# Questions about a binder for a plant TF-B3 domain

The target is a TF-B3 domain-containing protein from Brassicaceae.

Target sequence: MARTELCRDKPFDPSHPLNIRVKLKASDTGLSNTLTMPKELVEKNLFPWFSKHRCVKLSQHDSVQLVDLFEYDSKITTTLTMKKEKDGNFKFYGWNNILDQRKFKTGDIIGFWWDKFYDRLNFELLSSA

Starting binder, 77 residues: SRRILAAIERMKAVVEAAGGRLADRLHSAADNLRDYYTDERVRASPRGREGRERALELLREAAKSNPELRRLLEEVE

Structure prediction before any mutation:
Amino acid sequence: MARTELCRDKPFDPSHPLNIRVKLKASDTGLSNTLTMPKELVEKNLFPWFSKHRCVKLSQHDSVQLVDLFEYDSKITTTLTMKKEKDGNFKFYGWNNILDQRKFKTGDIIGFWWDKFYDRLNFELLSSA
Amino acid sequence: SRRILAAIERMKAVVEAAGGRLADRLHSAADNLRDYYTDERVRASPRGREGRERALELLREAAKSNPELRRLLEEVE
Repeated sequence: MARTELCRDKPFDPSHPLNIRVKLKASDTGLSNTLTMPKELVEKNLFPWFSKHRCVKLSQHDSVQLVDLFEYDSKITTTLTMKKEKDGNFKFYGWNNILDQRKFKTGDIIGFWWDKFYDRLNFELLSSA
Repeated sequence: SRRILAAIERMKAVVEAAGGRLADRLHSAADNLRDYYTDERVRASPRGREGRERALELLREAAKSNPELRRLLEEVE
């Protein structure tokens, strides 16, 4: 409930490019099968574009959301599970389905942005370590 | 316009009641249709028009197995 106040359900904004930049840590390329996204990036850059319905679901304990990740270079869509963790950060489970194909590594910088009308998280490699 | 928006709100209820693993995605598609019909900036944008078609594509697929959703979709299309 409290986190839905950050959800603004904004319409599409074409000036919204690659505003989430994540430098992959060892934990993002290891055996956990997860990509961790800090809550500050999620709340600033995803929640304003999410529906209130999705934000309510993500705020619930043990609740998960299916999220499509779309890689710009390969045009491949992979469906991952997004969940809020006990520390308030968010994890995308199934991340190694992408790593196995693309061989991203620790230190790589990946840019993300939410595409509200395609209902997906677009991403692309910005910098290889 | 009010008739279309009422149909969209009903679609949200229908997809939520039907459940399934795609229910949240279909709910978001219906929200995106609402944004299209309520915000002129979205309608004027090529990306906004593509987004409408994408949302309809998802809802049409679900409508193959949901007659009430199909009927409501006819009000929007």

Every structure and every outcome below is computed; what is reported is an expected change in binding, and nobody has measured it.

## 1. Asp24 to Gly

Asp24 sits on the binder's second helix, hydrogen-bonded to the target's His53 and Gln65. If it becomes Gly, is the variant better, worse or a tie with the starting design?

Far better, by prediction. Gly24 gives up both hydrogen bonds and only grazes the target, but the binder shifts its pose. Its Ala23 now rests against the target's His53, its Ser28 hydrogen-bonds to the target's Arg54, and its Arg41 lies against the target's Phe12. The likely reason is that losing the side chain lets the helix settle where its neighbours do more. Gly24 is carried forward into the new baseline.

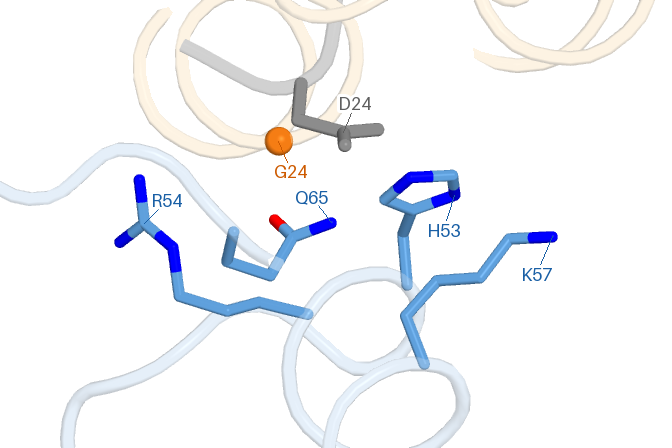
Close-up of Asp24 to Gly with target residues His53, Arg54, Lys57 and Gln65; the old side chain is gray, the new one orange and the target blue. In every panel, a dashed line is a polar contact in that particular model; only those that persist from model to model count as bonds in the text.

## 2. Glu16 to Met with Arg21 to Lys

Glu16, on the binder's first helix, hydrogen-bonds to the target's His53, and Arg21, in the loop that follows, lies against the target's Leu66. With Met16 and Lys21 together, does the variant bind more tightly or more loosely than the baseline?

Much more loosely, the model predicts. It finds no placement of this variant it can trust, so the new contacts can't be read. Met can't replace the charged, polar group that Glu offers His53, which may matter here, though the two mutations aren't separated. The baseline stays.

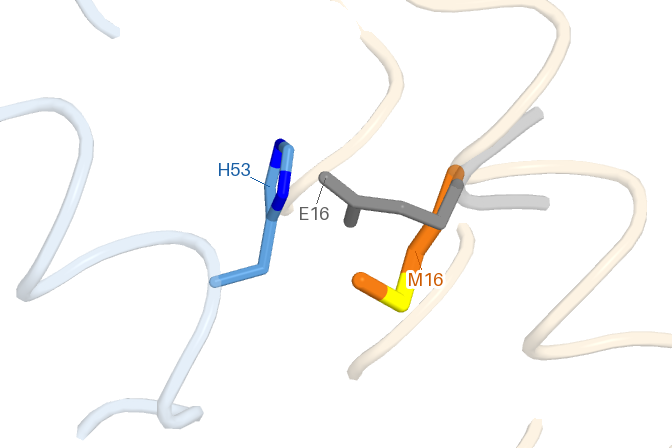
Close-up of Glu16 to Met with target residue His53.

## 3. Leu22 to Phe with Arg41 to Phe

Leu22 opens the second helix and just reaches the target's Leu66; Arg41, on the third helix, covers the target's Phe12. What verdict do two Phe residues earn?

Strongly unfavourable: predicted binding drops a long way. Neither new ring keeps a lasting contact with the target. The binder's Ala23, Ser28 and Ser45 also lose their contacts with the target's His53, Arg54 and Phe12. Phe is bulkier than Leu and lacks the charge of Arg, so either swap could be upsetting the fit. The baseline is unchanged.

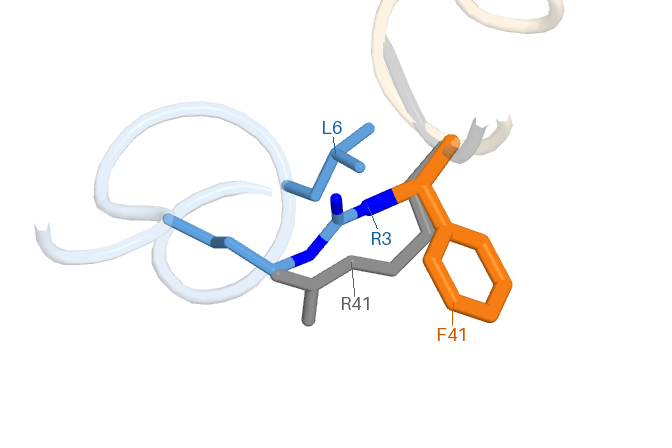
Close-up of Arg41 to Phe with target residues Arg3 and Leu6, the old binder laid onto the new pose.

## 4. Asn32 to Gln with Arg54 to His

Asn32, on the second helix, hydrogen-bonds to the side chain and backbone of the target's Lys116. The binder's Arg54, on the fourth helix, lies on the target's Tyr118 with the like-charged Arg120 of the target nearby. Does the variant with Gln32 and His54 show enhanced affinity?

Yes, it is predicted to be better than the baseline. Gln32 trades the hydrogen bonds for contact with the target's Phe117, while His54 keeps its place on Tyr118. Easing the repulsion from the target's Arg120 is a plausible contribution, but the pair was tried together and shares the credit. Both mutations join Gly24 in the baseline.

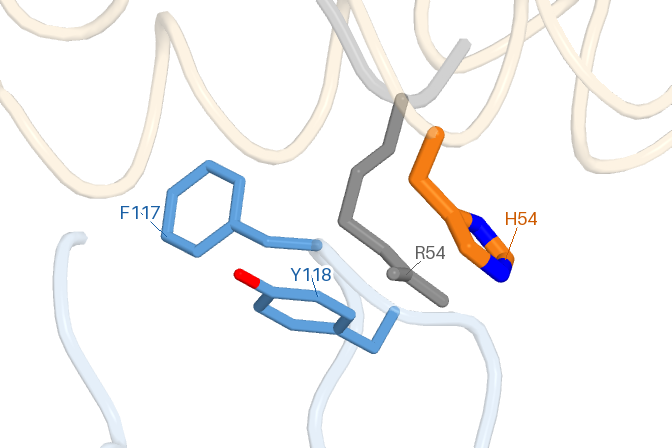
Close-up of Arg54 to His with target residues Phe117 and Tyr118.

## 5. Arg21 to Ser with Arg47 to Ala

Arg47 begins the fourth helix, forming a salt bridge with the target's Asp115 and lying against Phe117. Arg21 now only brushes the target's Leu66. Do Ser21 and Ala47 give better affinity than the baseline has?

No, much poorer affinity is predicted, with no dependable pose to inspect. Ala has no charge to pair with Asp115, which makes the change at 47 the likelier cause, though not a proven one. The baseline stands.

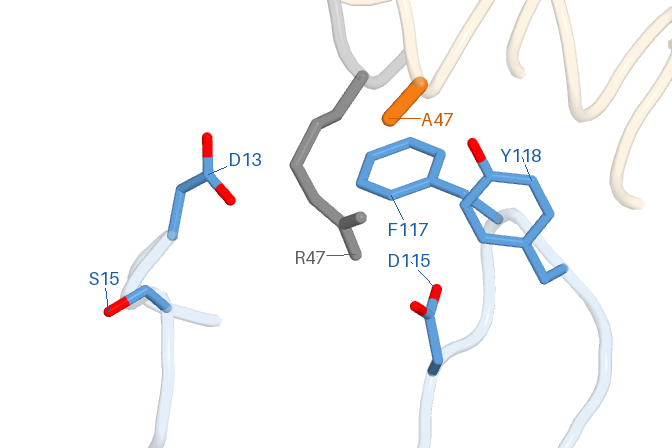
Close-up of Arg47 to Ala with target residues Asp13, Ser15, Asp115, Phe117 and Tyr118.

## 6. Gln32 to Tyr with Gly48 to Tyr

Gln32 rests on the target's Phe117, and Gly48, on the fourth helix, comes just within reach of the same ring. Are two Tyr residues expected to enhance affinity or reduce it?

To reduce it, and by a wide margin. The model can't place the variant reliably. Both positions face Phe117, so two large rings may simply overfill the space, but which one does the harm is unknown. Nothing is carried forward.

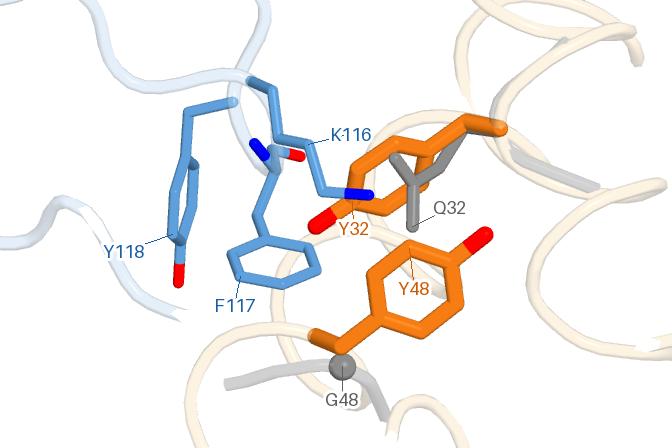
Close-up of Gln32 to Tyr and Gly48 to Tyr with target residues Lys116, Phe117 and Tyr118, the variant laid onto the earlier design's pose.

## 7. Arg47 to Trp with His54 to Leu

Here Arg47, partner of the target's Asp115, becomes Trp, and His54, resting on the target's Tyr118, becomes Leu. Better, worse or a tie?

Far worse, as modelled, again without a trustworthy pose. Trp is large and aromatic but brings no positive charge for Asp115, and Leu takes away an aromatic ring beside Tyr118. Either loss could count. The baseline remains.

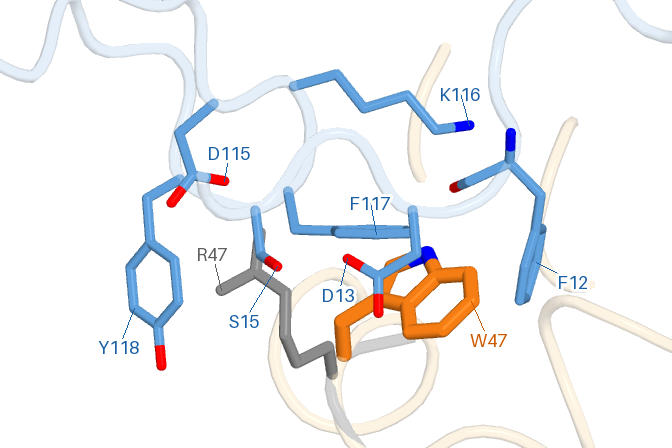
Close-up of Arg47 to Trp with target residues Phe12, Asp13, Ser15, Asp115, Lys116, Phe117 and Tyr118, the variant laid onto the earlier design's pose.

## 8. Asp31 to Gln with Arg47 to Phe

Asp31, on the second helix, grazes the target's Ser51, while Arg47 holds Asp115 and Phe117. With Gln31 and Phe47, is binding tighter or looser than the baseline's?

Far looser, according to the prediction, and the complex has no clear placement. Phe might still meet Phe117, but it can't pair with the charge on Asp115. Asp31 had little contact to lose, so position 47 draws more suspicion. The baseline holds.

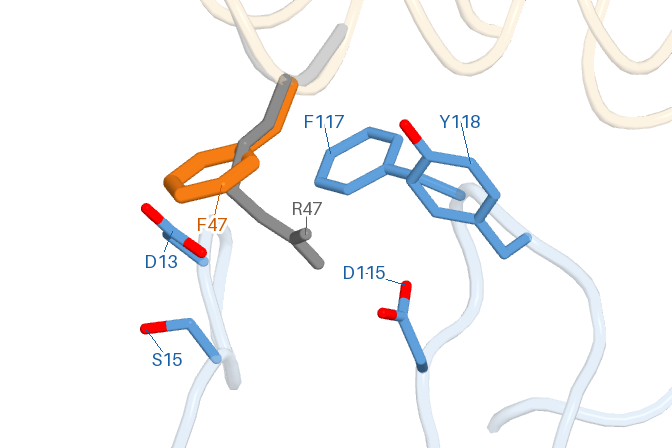
Close-up of Arg47 to Phe with target residues Asp13, Ser15, Asp115, Phe117 and Tyr118, the variant laid onto the earlier design's pose.

## 9. Glu16 to Gln with Arg47 to Glu

Glu16 hydrogen-bonds to the target's His53, and Arg47 bridges to its Asp115. What is the verdict on Gln16 with Glu47?

Very unfavourable; binding is predicted to fall sharply, and no pose is reliable. Glu47 would set a negative charge near the negative Asp115, a probable source of repulsion. Gln16 stays polar but loses its charge, and its share is unclear. The baseline is kept.

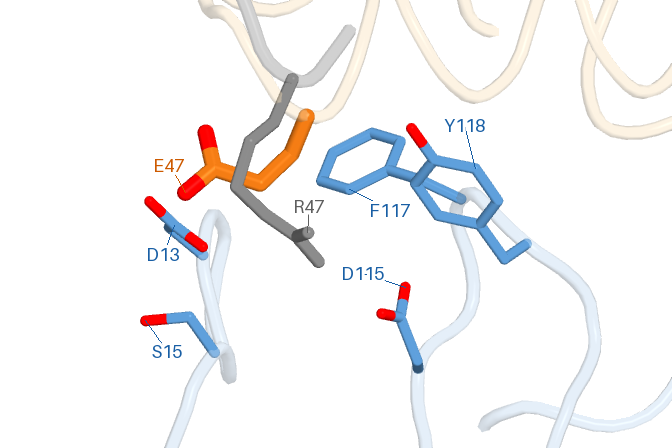
Close-up of Arg47 to Glu with target residues Asp13, Ser15, Asp115, Phe117 and Tyr118, the variant laid onto the earlier design's pose.

## 10. Gly51 to Ala

Gly51, on the fourth helix, passes close to the target's Phe117 with only slight contact. Does adding a single methyl group here enhance affinity?

No, it is predicted to be greatly diminished, and the model loses confidence in the pose. This mutation stands alone, so the result is its own. The helix probably runs too near the target to take even small extra bulk. Gly51 stays.

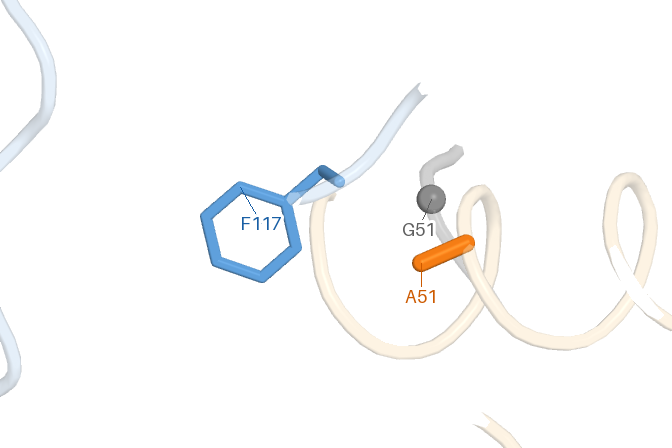
Close-up of Gly51 to Ala with target residue Phe117.

## 11. Glu16 to Asp with Arg21 to Glu

Glu16 hydrogen-bonds to the target's His53; Arg21 brushes its Leu66. Do Asp16 and Glu21 give better affinity than the baseline?

No, about equal affinity is predicted. The shorter Asp16 only grazes His53, while Glu21 makes fuller contact with Leu66. One small loss may offset one small gain. A tie replaces nothing, so the baseline stays.

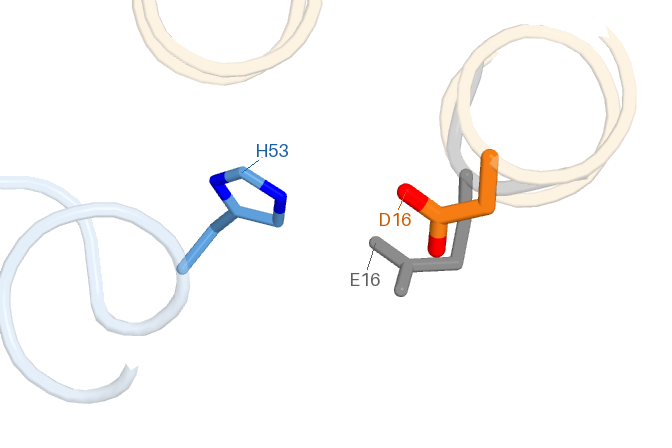
Close-up of Glu16 to Asp with target residue His53.

## 12. Glu16 to Leu with Arg21 to Glu

Glu21 returns, this time with Leu16 in place of the Glu that hydrogen-bonds to the target's His53. Is the pair expected to enhance or reduce affinity?

To reduce it severely, with no pose to rely on. The previous variant differs only in having Asp at 16, and it held level, so Leu16 is the probable culprit: it is nonpolar and can't hydrogen-bond to His53 through its side chain. The baseline is untouched.

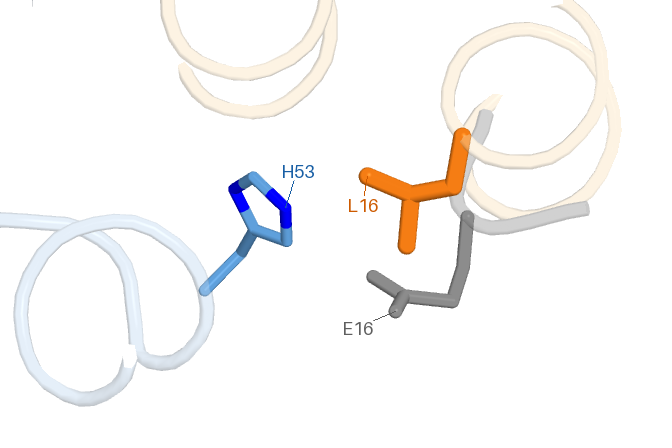
Close-up of Glu16 to Leu with target residue His53.

## 13. Ala23 to Val with Gly48 to Val

Ala23, on the second helix, lightly touches the target's His53, and Gly48 lightly touches its Phe117. With Val at both, is the variant better, worse or a tie?

Far worse, on the model's reckoning, and its pose is uncertain. Both positions hold small residues close to the target, so added bulk is a reasonable explanation, though the two can't be told apart. The baseline continues.

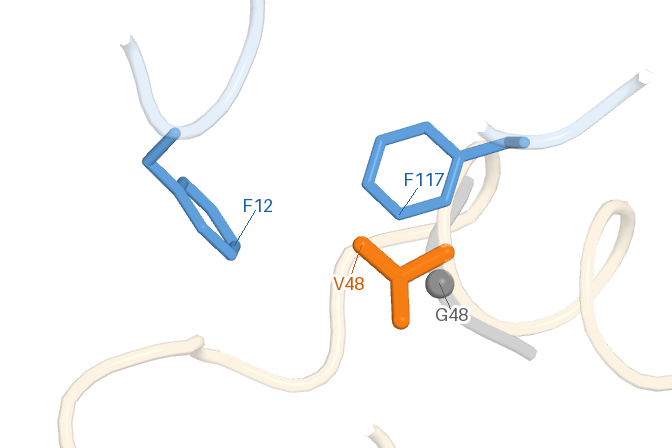
Close-up of Gly48 to Val with target residues Phe12 and Phe117, the variant laid onto the earlier design's pose.

## 14. Arg21 to Leu with Leu22 to Glu

These neighbours, where the loop meets the second helix, both just touch the target's Leu66. With Leu21 and Glu22, does the binder hold more tightly or more loosely?

More tightly than the baseline, it is predicted. Leu21 now lies firmly against Leu66, a match of nonpolar side chains, while Glu22 still only skims it. The binder's Arg25 loses a hydrogen bond to the target's Thr79, evidently at an acceptable cost. The mutations came together and are carried forward together.

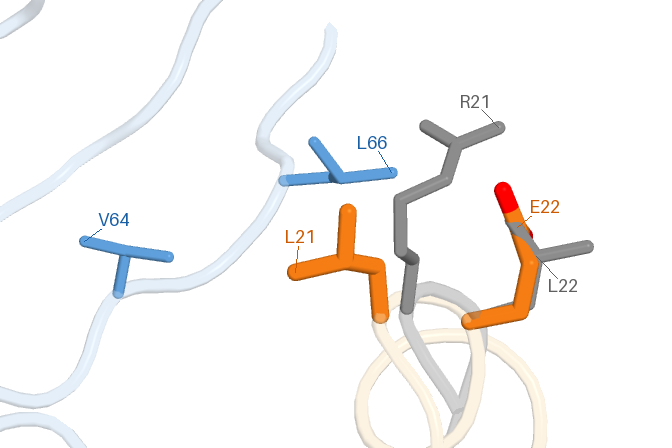
Close-up of Arg21 to Leu and Leu22 to Glu with target residues Val64 and Leu66.

## 15. Glu16 to Asp with His54 to Arg

Asp16 is tried again beside the target's His53, and Arg returns at 54, where His rests on the target's Tyr118. What verdict does this pair get?

Heavily unfavourable in the prediction, although the contacts look richer. Asp16 keeps the hydrogen bond to His53, and Arg54 adds a salt bridge to the target's Asp68 and a hydrogen bond to the backbone of Tyr118. These contacts don't explain the drop. The baseline stays.

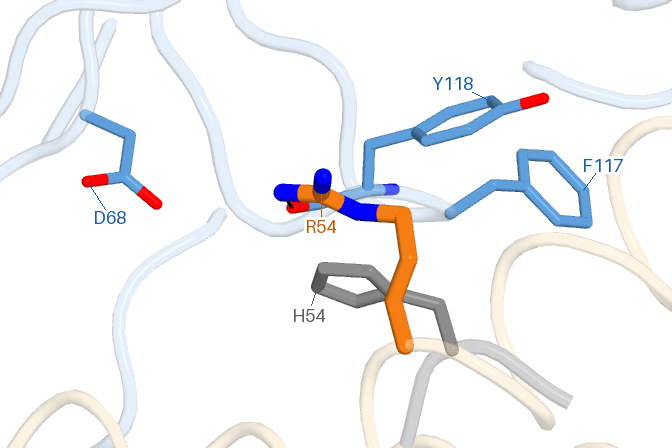
Close-up of His54 to Arg with target residues Asp68, Phe117 and Tyr118.

## 16. Gly51 to Ala with Glu74 to Ala

Ala51 is tested again near the target's Phe117, now with a change at Glu74, on the fifth helix, which has no lasting contact with the target. Is affinity enhanced over the baseline?

No, it is predicted to be far lower. Ala51 presses on Phe117, and the binder's Gln32 and His54 come away from Phe117 and Tyr118, though Gln32 gains backbone hydrogen bonds to Lys116 and Phe117. Crowding by Ala51 fits both this result and its earlier solo trial. Gly51 is retained.

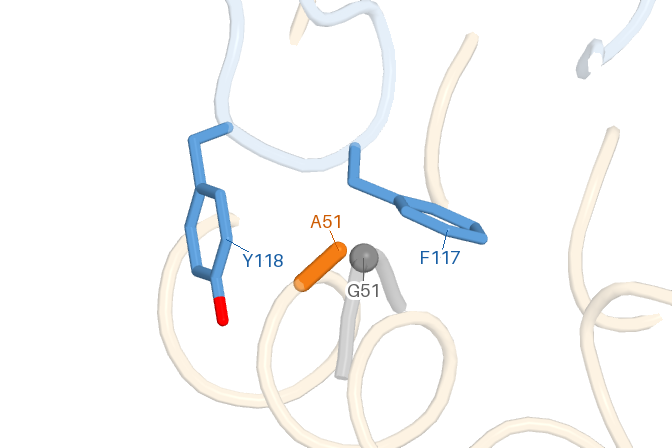
Close-up of Gly51 to Ala with target residues Phe117 and Tyr118.

## 17. Gln32 to Asn with Arg47 to Glu

Gln32 lies on the target's Phe117, and Arg47 pairs with its Asp115. Does going back to Asn32, along with Glu47, improve affinity?

No, much poorer affinity is predicted. Asn32 recovers its hydrogen bonds to Lys116 and still touches Phe117, but Glu47 keeps only Phe117 and loses the salt bridge. Like charges at Glu47 and Asp115 are the likeliest problem. The baseline is unchanged.

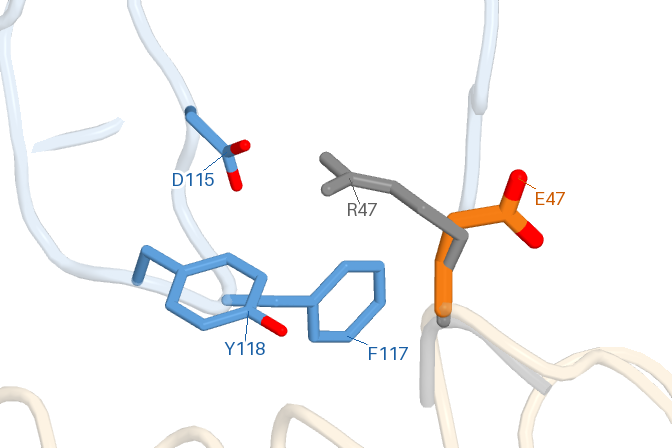
Close-up of Arg47 to Glu with target residues Asp115, Phe117 and Tyr118.

## 18. Glu16 to Leu with Glu50 to Lys

Glu16 hydrogen-bonds to the target's His53, and Glu50, on the fourth helix, does the same with Tyr118. Are Leu16 and Lys50 expected to enhance affinity or reduce it?

To reduce it greatly, with no credible pose. Leu16 again removes a polar partner for His53, and Lys50 reverses the charge beside Tyr118. Their shares can't be divided. Both Glu residues stay.

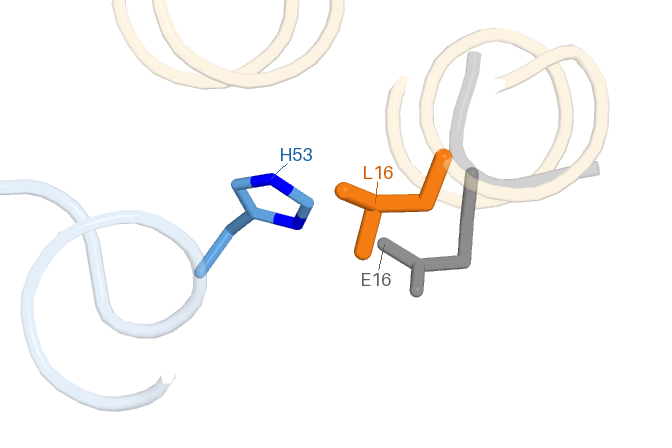
Close-up of Glu16 to Leu with target residue His53, the variant laid onto the earlier design's pose.

## 19. His54 to Arg with Arg70 to Ala

Arg54 is tried once more opposite the target's Tyr118, with Ala replacing Arg70, a fifth-helix residue that has no steady contact with the target. Better, worse or a tie?

Far worse, the model predicts, and it can't settle the pose. Arg54 would again put positive charge near the target's Arg120, a possible cause. The baseline survives.

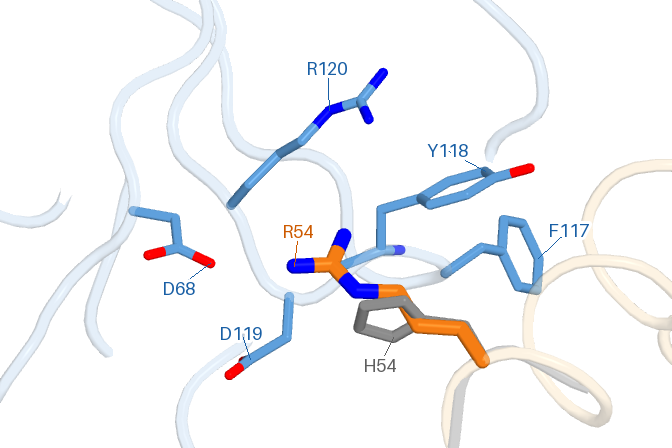
Close-up of His54 to Arg with target residues Asp68, Phe117, Tyr118, Asp119 and Arg120, the variant laid onto the earlier design's pose.

## Which design finishes ahead?

The variant from trial 14 does, carrying Gly24, Gln32, His54, Leu21 and Glu22. It is predicted to bind far better than the starting design, and its modelled interface is confident.

Final binder: SRRILAAIERMKAVVEAAGGLEAGRLHSAADQLRDYYTDERVRASPRGREGREHALELLREAAKSNPELRRLLEEVE

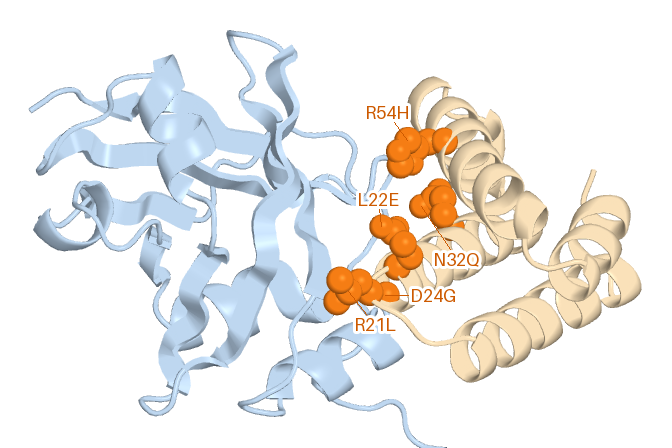
The whole final complex, target pale blue and binder pale orange, with the side chains that differ from the start as orange spheres.

## What does this target want from a binder?

The predictions favor charge and polarity matched to the target's own. Arg47 faces Asp115, and Ala, Trp, Phe and Glu there all fared far worse, though always alongside another mutation. Arg25 with Asp68 and Asp35 with Lys116 are further salt bridges, never tested by mutation. At 16, an acidic residue suits His53: Asp held level once, though it also appeared in a losing pair, while Leu looks harmful.

They also favor contact with the target's exposed rings and its Leu66. Leu21 covers Leu66, Gln32 meets Phe117, Arg41 lies on Phe12, and His54 rests on Tyr118 beside Glu50, which hydrogen-bonds to it. Arg and Leu at 54 appeared only in losing pairs after His arrived, so the preference for His is likely but not isolated.

Finally, they favor small residues where the helices run close. Gly24 helps on its own, and Gly51 doesn't tolerate even Ala. Bulk at Ala23 and Gly48 is best avoided too, with less certainty, because those changes were never tried singly. Extra contacts alone are a poor guide: the variant with Asp16 and Arg54 gained several and was still predicted to bind far worse.